The starting design is a 74-residue minibinder, and its target is the crossover junction endodeoxyribonuclease protein from unclassified Caudoviricetes, a type of enzyme that cuts branched DNA. The structures here, and every verdict on a change, come from computation; nobody has measured them, and whether any of these designs really binds is unknown.

Target sequence: MNNDVYANFLRSSQPVEGYEHGMTVMGIDPSPNNTGIAILSMGRIKFFTIGWGTEINQIERLALFREEMDGILARYEPKAIAIEGYAFATKFSQSHKLGELGAVIKLCVRSYALTGVQSPLMIVPPLTLKQFVRGVGKGTKAQVIKDAKDRWKFKTSQNDEIDAGALAFVAATVQYRVPEANGHVLFPDSKGKGGVEVFNFSTW

Starting design: MTEAEEYLDEADTLEFHAGIYERFGKRLERRLENPNLSPEERADKEDFLEFIRKKIAYLRREAQKAIEQAKELM

Co-folded model of the target and the binder:
Amino acid sequence: MNNDVYANFLRSSQPVEGYEHGMTVMGIDPSPNNTGIAILSMGRIKFFTIGWGTEINQIERLALFREEMDGILARYEPKAIAIEGYAFATKFSQSHKLGELGAVIKLCVRSYALTGVQSPLMIVPPLTLKQFVRGVGKGTKAQVIKDAKDRWKFKTSQNDEIDAGALAFVAATVQYRVPEANGHVLFPDSKGKGGVEVFNFSTW
Amino acid sequence: MTEAEEYLDEADTLEFHAGIYERFGKRLERRLENPNLSPEERADKEDFLEFIRKKIAYLRREAQKAIEQAKELM
């Protein structure tokens, strides 16, 4: 096998403006091939990609993914976590795989939160993420990625990591009220519409 | 963080993930010792184990490169 299937786990820590808190927040962008993860703390951001080689076994892949996710949560101990929610994909098989990944992540976060310090989980609709990054709910995924990279100066070129970085800033804004452009879209309006969905596992 | 500390942190992160793959691979090896696995189950687990072994080798190689970079900066 060539190095490309194995190289999808490359990261570097980098400085980033706009989050000087010592409380770690985490963004997760689930993807059938490469799940992006961003860890934001103390004016620095670190990116991971959990990637897949050849498709061998769906169940074994999910089992390894769970173990990696559990390990990351235990290692970095985030105090708030944001994950992109799912919209209908144009292909139903991709929607099912994203649903499976999302379920594993939610169970990992629940187990982590129930055994340690409270860590709310935020579900971010794709439209809301676009509004947060761009100021409008329109634009392609590629445009959102470009704008996020330009806005926060992320050095990674991996699209799923860039989205995870934006999601980490969602968590920072919602949990710690860090000022961010378009941050208001993350909160429901006066009629309770819009915003991110927030789960606090201590109230479950 | 200094540049050297960043390379050491990168190496530590890579080794952390290699450890996860290694422990998973050892459990998979033990399951392959079951003589009652169907030929399909055995082939499936062997293919996945090969992927895991190659992933570990890659992660540990990159961790060693990062350690060497850190030493050059210290």

Two binder helices lie on a target surface built from a long helix (Glu60 to Tyr76), neighbouring strands (Arg44 to Gly51) and the loops around Tyr6 to Ser13 and Trp52 to Asn57. Binder helix 1 runs charged residues along one edge: Glu6 pairs with target Arg44, Asp9 with Lys46, Asp12 with Arg75 and Arg27 with Glu67. Between them, Leu14, Phe16, His17, Ile20, Tyr21 and Phe24 face the target's Phe9 and its long helix. Binder helix 2 adds Phe48, Phe51, Tyr58 and Leu59, which meet Tyr6, Ala7, Phe9, Ile56 and Leu64, while Lys55 hydrogen-bonds to the backbone of Tyr6. Each round below changes the incumbent, the best design so far.

### Round 1: p.Phe48Val + p.Tyr58Met

Both positions are on binder helix 2. Phe48 lies against target Ile56, Glu60 and Leu64; Tyr58 covers Tyr6 and Ala7. The substitutions replace two aromatic rings with smaller or more flexible greasy side chains.

The modelled interaction gets much weaker, and the incumbent stays. The model no longer offers a trustworthy placement for either new residue. Lost aromatic surface is a likely reason, though the pair cannot show which position matters more.

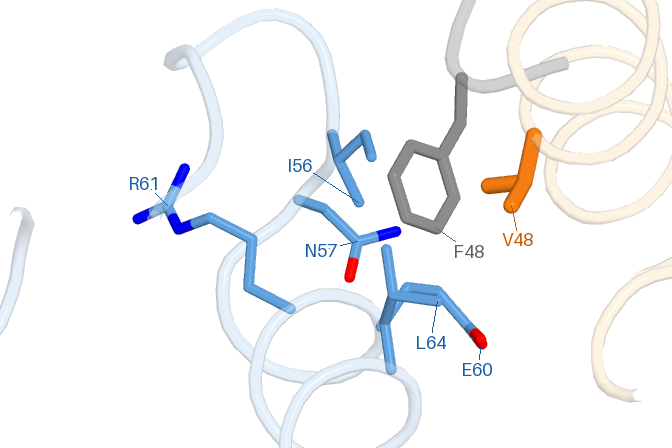
p.Phe48Val beside target Ile56, Asn57, Glu60, Arg61 and Leu64, with the old side chain gray, the new one orange and the target blue. These views use one predicted model apiece and draw its polar contacts as dashes; the text follows the consensus of the predictions, so the two can differ.

### Round 2: p.Phe16Gln + p.His17Asn

These neighbours sit on binder helix 1. Phe16 rests on target Gly71 and Arg75, while His17 touches Phe9 and Ile72 and hydrogen-bonds to Glu68. Both become uncharged amides.

Again the predicted binding is much weaker, so the starting design remains the incumbent. No reliable position emerges for either amide. Polar side chains probably make poor substitutes for rings here, but the two effects cannot be separated.

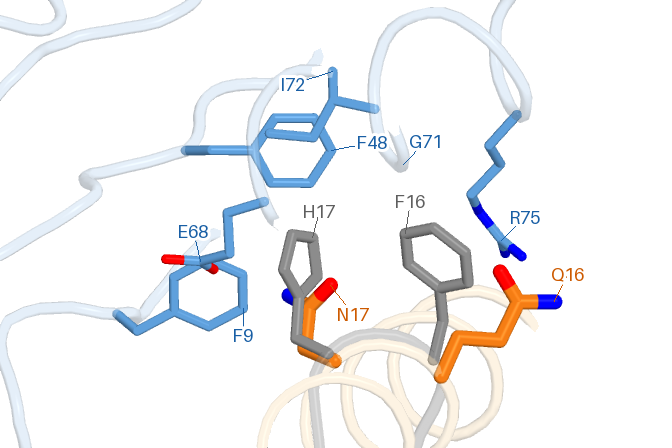
p.Phe16Gln and p.His17Asn laid onto the earlier design's pose, near target Phe9, Phe48, Glu68, Gly71, Ile72 and Arg75.

### Round 3: p.Tyr21Leu + p.Asp44Asn

Tyr21, on helix 1, packs against target Leu64 and Glu68 and hydrogen-bonds to Glu68. Asp44, on helix 2, only grazes Ile56. One substitution removes a ring and its hydroxyl; the other removes a negative charge.

The modelled interaction gets plainly stronger, and the double variant becomes the incumbent. Leu21 keeps Leu64 but gives up Glu68, and Asn44 has no lasting contact. Elsewhere, binder Met1 reaches Arg44, His17 reaches target Phe48 and Glu62 reaches Leu10, while Phe51 loses Tyr6 and Gly53. Leucine may simply suit the greasy Leu64 better, but credit belongs to the pair.

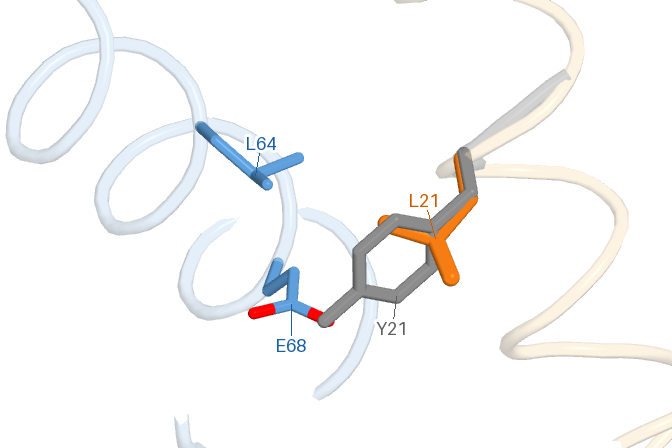
p.Tyr21Leu beside target Leu64 and Glu68.

### Round 4: p.Met1Gln + p.Thr13Glu

Met1, in the loop before helix 1, lies against target Arg44. Thr13, on helix 1, hydrogen-bonds to Lys46. The first substitution brings in a polar amide, the second a negative charge.

Predicted binding drops sharply, and the incumbent is kept. Glu13 does form a salt bridge with Lys46, but Asp9 loses its own, Leu14 leaves Leu10, His17 leaves Phe9 and the whole pose shifts. Gln1 now sits on Arg11. The new acid perhaps competes with Asp9 for the same lysine, so one charge pair replaces another.

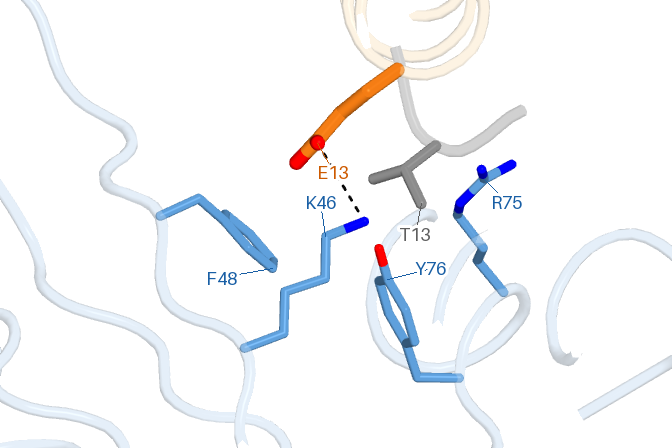
p.Thr13Glu beside target Lys46, Phe48, Arg75 and Tyr76.

### Round 5: p.Glu6Ala

Glu6, near the start of helix 1, makes a salt bridge with target Arg44. Alanine removes the charge and most of the side chain.

The modelled interaction is essentially unchanged, so the incumbent holds its place. Ala6 has only faint contact with Ser12, Ser13 and Arg44. Phe51 and Lys54 pick up Tyr6, and Glu62 lets go of Leu10. This salt bridge seems to contribute little by itself, or the other contacts make up for it.

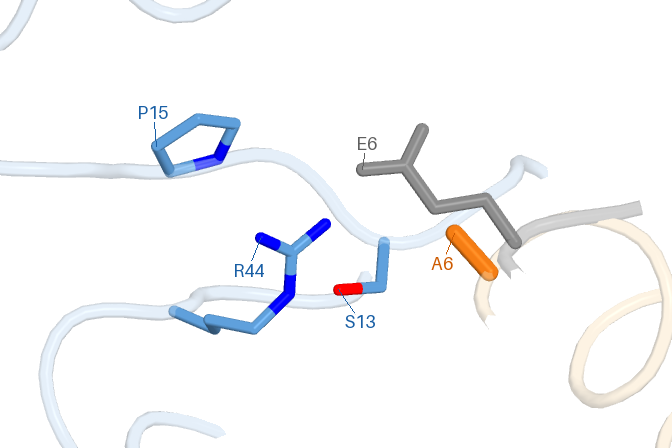
p.Glu6Ala beside target Ser13, Pro15 and Arg44.

### Round 6: p.Lys55Glu

Lys55 is on helix 2. In the incumbent it lies along target Tyr6 and Phe9, and its side chain hydrogen-bonds to the backbone of Gly51. The substitution reverses its charge.

The modelled interaction gets far weaker, and the incumbent survives. Glu55 cannot be placed with confidence. A shorter, negatively charged side chain probably cannot replace the lysine's contacts.

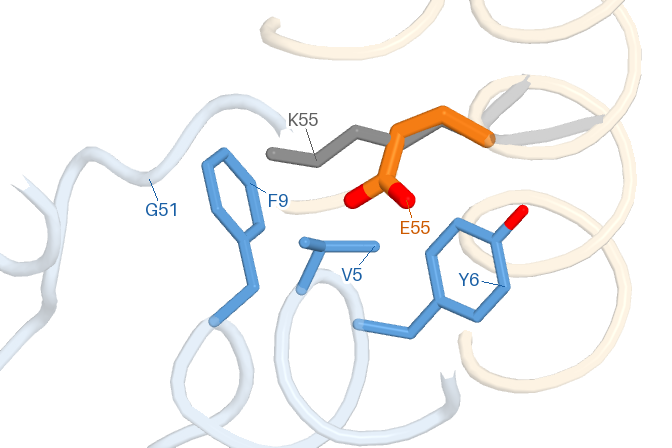
p.Lys55Glu laid onto the earlier design's pose, near target Val5, Tyr6, Phe9 and Gly51.

### Round 7: p.Phe48Ile + p.Glu62Ser

Binder Phe48 still covers target Ile56, Glu60 and Leu64. Glu62, further along helix 2, lies against Leu10. Isoleucine keeps position 48 greasy without a ring; serine shortens position 62 and removes its charge.

By prediction this variant binds much more weakly, and the incumbent is unchanged. Neither new side chain has a dependable location. Isoleucine is bulkier than the valine of the first round, so loss of the flat ring is a plausible cause, although Ser62 may share the blame.

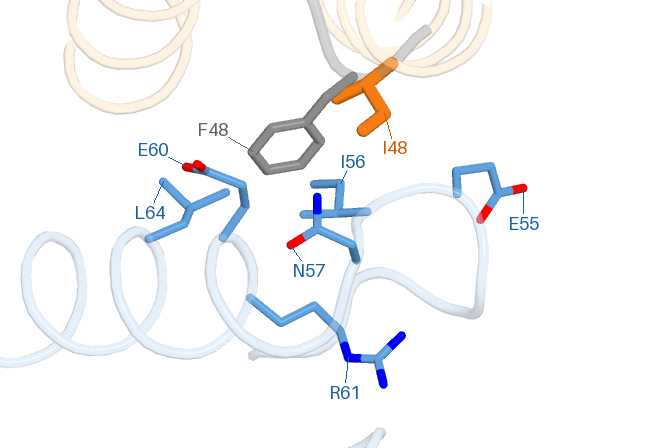
p.Phe48Ile beside target Glu55, Ile56, Asn57, Glu60, Arg61 and Leu64.

### Round 8: p.Phe16Tyr + p.Phe24Tyr

Both rings are on helix 1. Phe16 packs against target Gly71, Ile72 and Arg75; Phe24 against Ala63, Leu64 and Glu67. Tyrosine keeps each ring and adds a hydroxyl.

The computed interaction weakens greatly, leaving the incumbent in place. The model settles on no firm position for either tyrosine. At one site or both, the extra polar group may fit badly against a largely greasy contact.

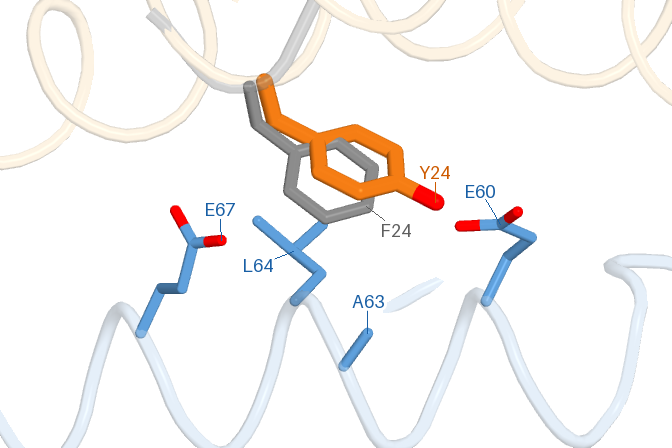
p.Phe24Tyr laid onto the earlier design's pose, near target Glu60, Ala63, Leu64 and Glu67.

### Round 9: p.Met1Lys + p.Leu21Thr

Met1 rests on target Arg44, and Leu21 on Leu64. The substitutions put a positive charge in the first loop and a small, partly polar side chain on helix 1.

A large predicted loss follows, and the incumbent stays. Neither replacement is placed reliably. Lys1 would bring like charge towards Arg44 and Thr21 offers Leu64 less greasy surface; either could contribute.

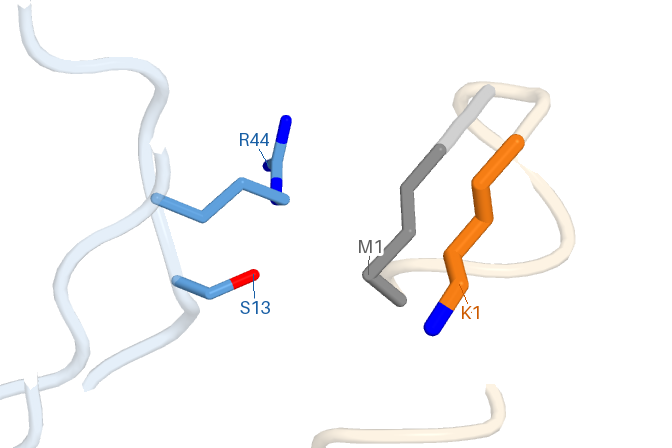
p.Met1Lys laid onto the earlier design's pose, near target Ser13 and Arg44.

### Round 10: p.Glu10Arg + p.Leu14Tyr

On helix 1, Glu10 has only light contact with target Leu10, Arg11 and Ser12, whereas Leu14 packs against Phe9 and Leu10. One substitution reverses a charge; the other swaps a compact greasy side chain for a larger ring with a hydroxyl.

The modelled interaction becomes much weaker, and the incumbent carries on. No credible arrangement appears for either residue. Arg10 would place positive charge near Arg11, a possible source of repulsion, but Tyr14 may be equally at fault.

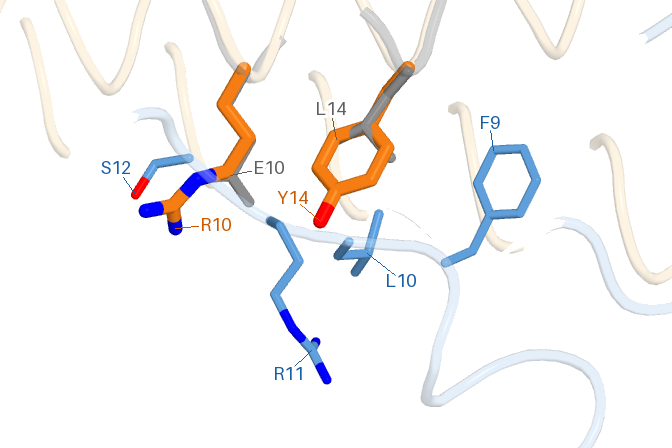
p.Glu10Arg and p.Leu14Tyr laid onto the earlier design's pose, near target Phe9, Leu10, Arg11 and Ser12.

### Round 11: p.Gln64Glu

Gln64, on helix 2, has no lasting contact with the target. The substitution adds a negative charge at nearly the same size.

Even so, the modelled interaction gets plainly weaker, and the incumbent is retained. Glu64 also stays clear of the target, while Met1 loses Arg44 and His17 loses Ile72. These distant changes accompany the result without explaining it.

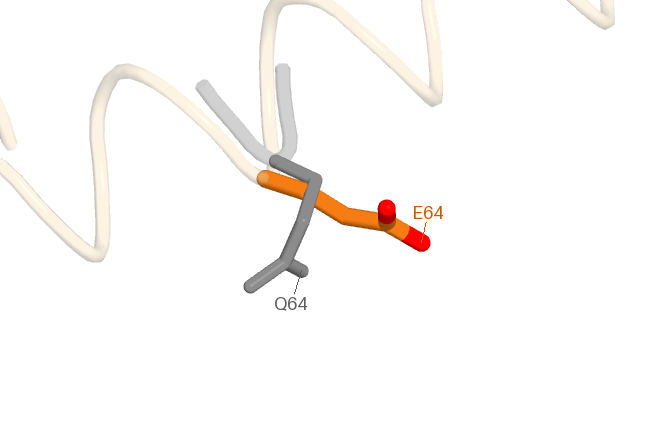
p.Gln64Glu, with no target residue close enough to be drawn.

### Round 12: p.Leu14Lys

Leu14 is tested alone here. It packs against target Phe9 and Leu10, and the substitution gives it a long, positively charged side chain.

Predicted binding falls heavily, so the incumbent remains. Lys14 has no position the model can vouch for. A charge facing two greasy residues is a likely problem.

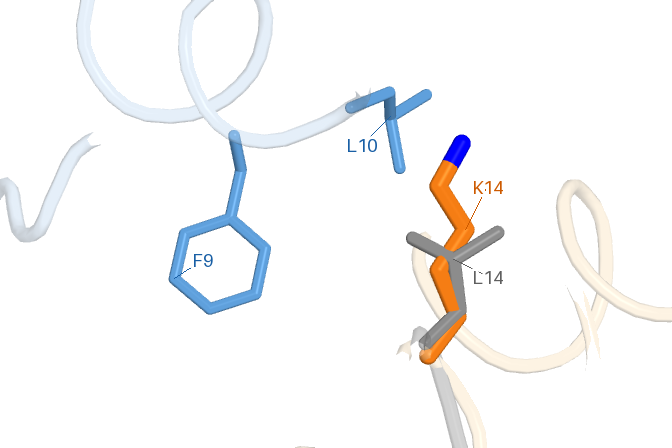
p.Leu14Lys laid onto the earlier design's pose, near target Phe9 and Leu10.

### Round 13: p.His17Trp

In the incumbent, His17 touches target Phe9, Phe48 and Ile72 from helix 1. Tryptophan is larger, aromatic and still able to hydrogen-bond.

The modelled interaction gets plainly stronger, and this variant is the new incumbent. Trp17 packs against target Phe48 and Ile50 and hydrogen-bonds to Glu68. Thr13 gains a hydrogen bond to Tyr76, Leu21 regains Glu68 and Phe51 regains Gly53. Met1 loses Arg44, Lys45 its salt bridge with Glu60, and Leu59 its hold on Phe9. The broader aromatic surface probably outweighs these losses.

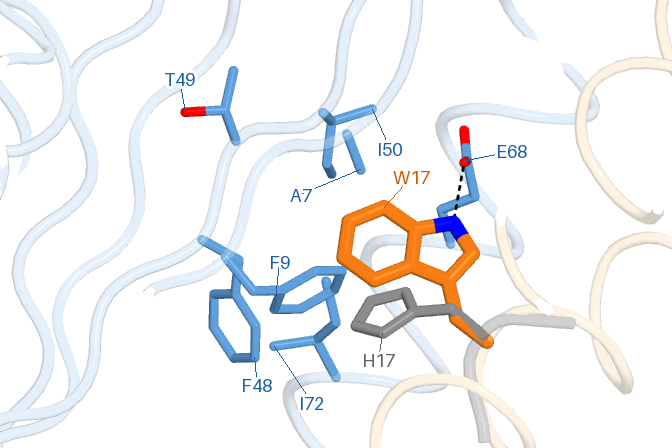
p.His17Trp beside target Ala7, Phe9, Phe48, Thr49, Ile50, Glu68 and Ile72.

### Round 14: p.Ile20Leu

Ile20, on helix 1, lies along target Glu67 and Glu68. Leucine has the same number of atoms but branches at a different point.

The computed interaction is plainly weaker, and the incumbent stands. Leu20 moves to Gly71 and leaves both glutamates, while Phe51 loses Gly53. Side-chain shape, rather than greasiness, seems to matter here.

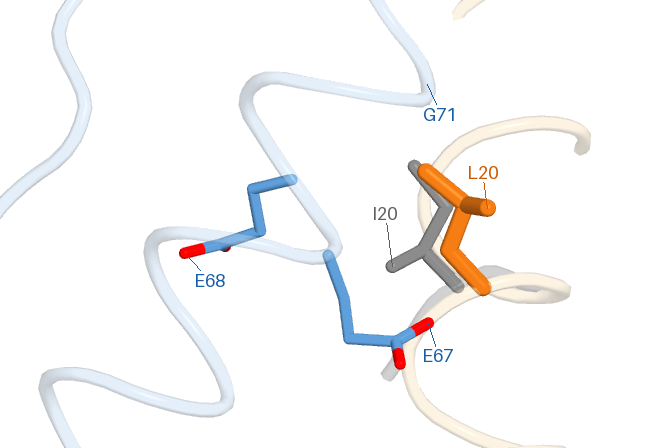
p.Ile20Leu beside target Glu67, Glu68 and Gly71.

### Round 15: p.Phe48Ala

With Trp17 in place, binder Phe48 covers target Thr54, Glu60, Arg61 and Leu64. Alanine cuts it back almost to the backbone, with no second substitution to confuse the reading.

The modelled interaction gets far weaker, and the incumbent is kept. Ala48 touches only Ile56. Lys45 regains its salt bridge with Glu60, but Lys55 loses its hydrogen bond to the backbone of Gly51. The missing bulk is the likely cause, and the regained charge pair does not compensate.

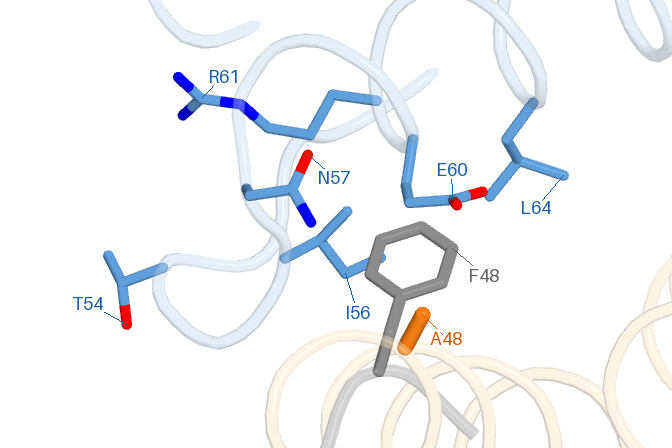
p.Phe48Ala beside target Thr54, Ile56, Asn57, Glu60, Arg61 and Leu64.

### Round 16: p.Phe51Glu

Phe51, on helix 2, packs against target Tyr6, Gly53, Thr54 and Arg61. Glutamate gives up the ring for a charge that could pair with Arg61.

The prediction is plainly weaker binding, and the incumbent does not change. Glu51 does form the salt bridge with Arg61, and Asn44, Phe48 and Ile52 gain contacts with Ile56 or Trp52. However, Lys55 loses the Gly51 backbone. One charge pair apparently does not repay the lost aromatic packing.

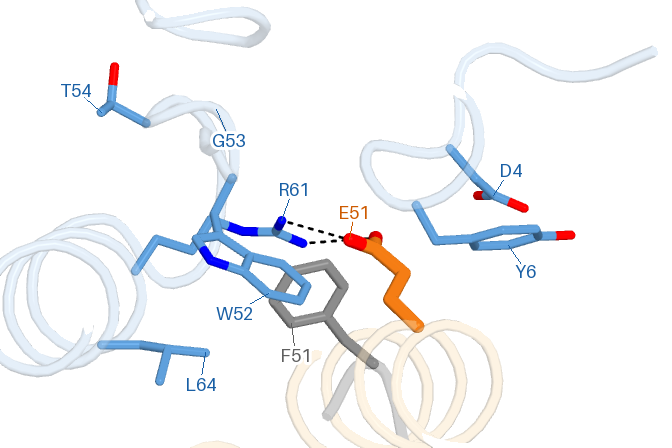
p.Phe51Glu beside target Asp4, Tyr6, Trp52, Gly53, Thr54, Arg61 and Leu64.

### Round 17: p.Tyr58Phe + p.Ala66Phe

Tyr58 rests on target Ala7, and Ala66, later on helix 2, has no lasting contact. The first substitution removes only a hydroxyl; the second adds a large ring.

The modelled interaction gets much weaker, and the incumbent remains. Phe58 shifts to Tyr6 and Phe66 just brushes Ser12. Thr13 loses Tyr76, Leu21 loses Glu68 and Phe51 loses Gly53. The contacts do not show which substitution is responsible.

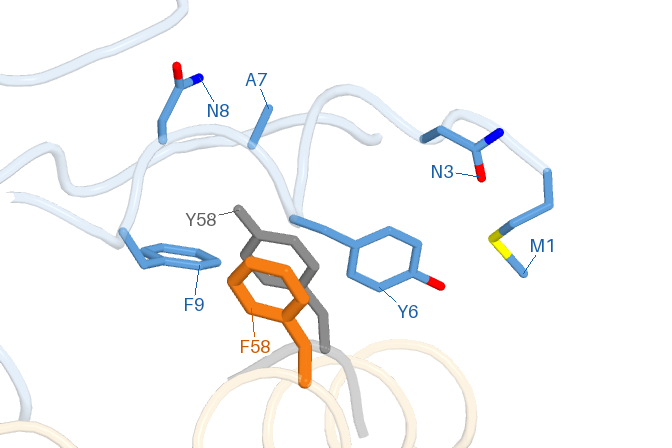
p.Tyr58Phe beside target Met1, Asn3, Tyr6, Ala7, Asn8 and Phe9.

### Round 18: p.Asp9Pro

Asp9, on helix 1, forms a salt bridge with target Lys46. Proline removes the charge and is a poor fit within a helix.

Predicted binding weakens severely, and the incumbent is not replaced. Pro9 has no dependable pose. Loss of the charge, disruption of the helix, or both would fit this result.

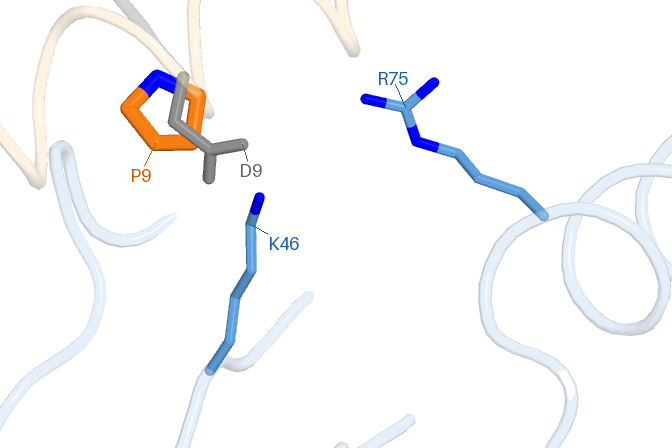
p.Asp9Pro laid onto the earlier design's pose, near target Lys46 and Arg75.

### The design that stands

The best design overall carries p.Tyr21Leu + p.Asp44Asn + p.His17Trp, and its modelled interaction is much stronger than that of the starting design.

Final design: MTEAEEYLDEADTLEFWAGILERFGKRLERRLENPNLSPEERANKEDFLEFIRKKIAYLRREAQKAIEQAKELM

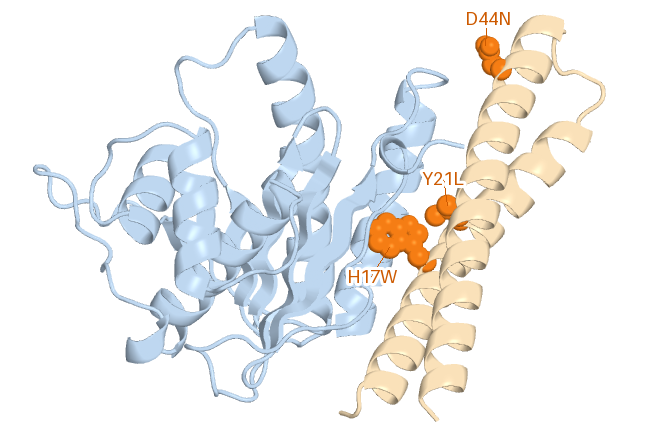
The whole final complex, with the target pale blue, the binder pale orange and the side chains that differ from the start shown as orange spheres.

### What this target wants from a binder

The predictions favor a broad greasy and aromatic face, framed by well-placed charges. Binder position 48 gives the clearest lesson: it wants phenylalanine over target Glu60 and Leu64, since alanine alone fails badly in the model and valine and isoleucine do so in pairs. Position 51 also favors a ring, even though glutamate finds Arg61. Position 17 suits tryptophan, against target Phe48, Ile50 and Glu68.

Position 14 calls for leucine beside Phe9 and Leu10; lysine is strongly disfavored, and tyrosine fares no better in a pair. Position 20 prefers isoleucine to leucine. At 21, leucine looks suitable and threonine doubtful, but both were tested with partners. Phenylalanine at 16 and 24 and tyrosine at 58 are sensible to keep, on similarly shared evidence.

Among the charges, Lys55 should stay positive, and Asp9 should not become proline. Glu6 appears dispensable, so not every salt bridge earns its place. Thr13 is best left alone, with the caution that its acidic replacement was tried alongside a change at Met1. Finally, p.Gln64Glu warns that a position away from the target can still weaken the prediction, for reasons the contacts do not reveal.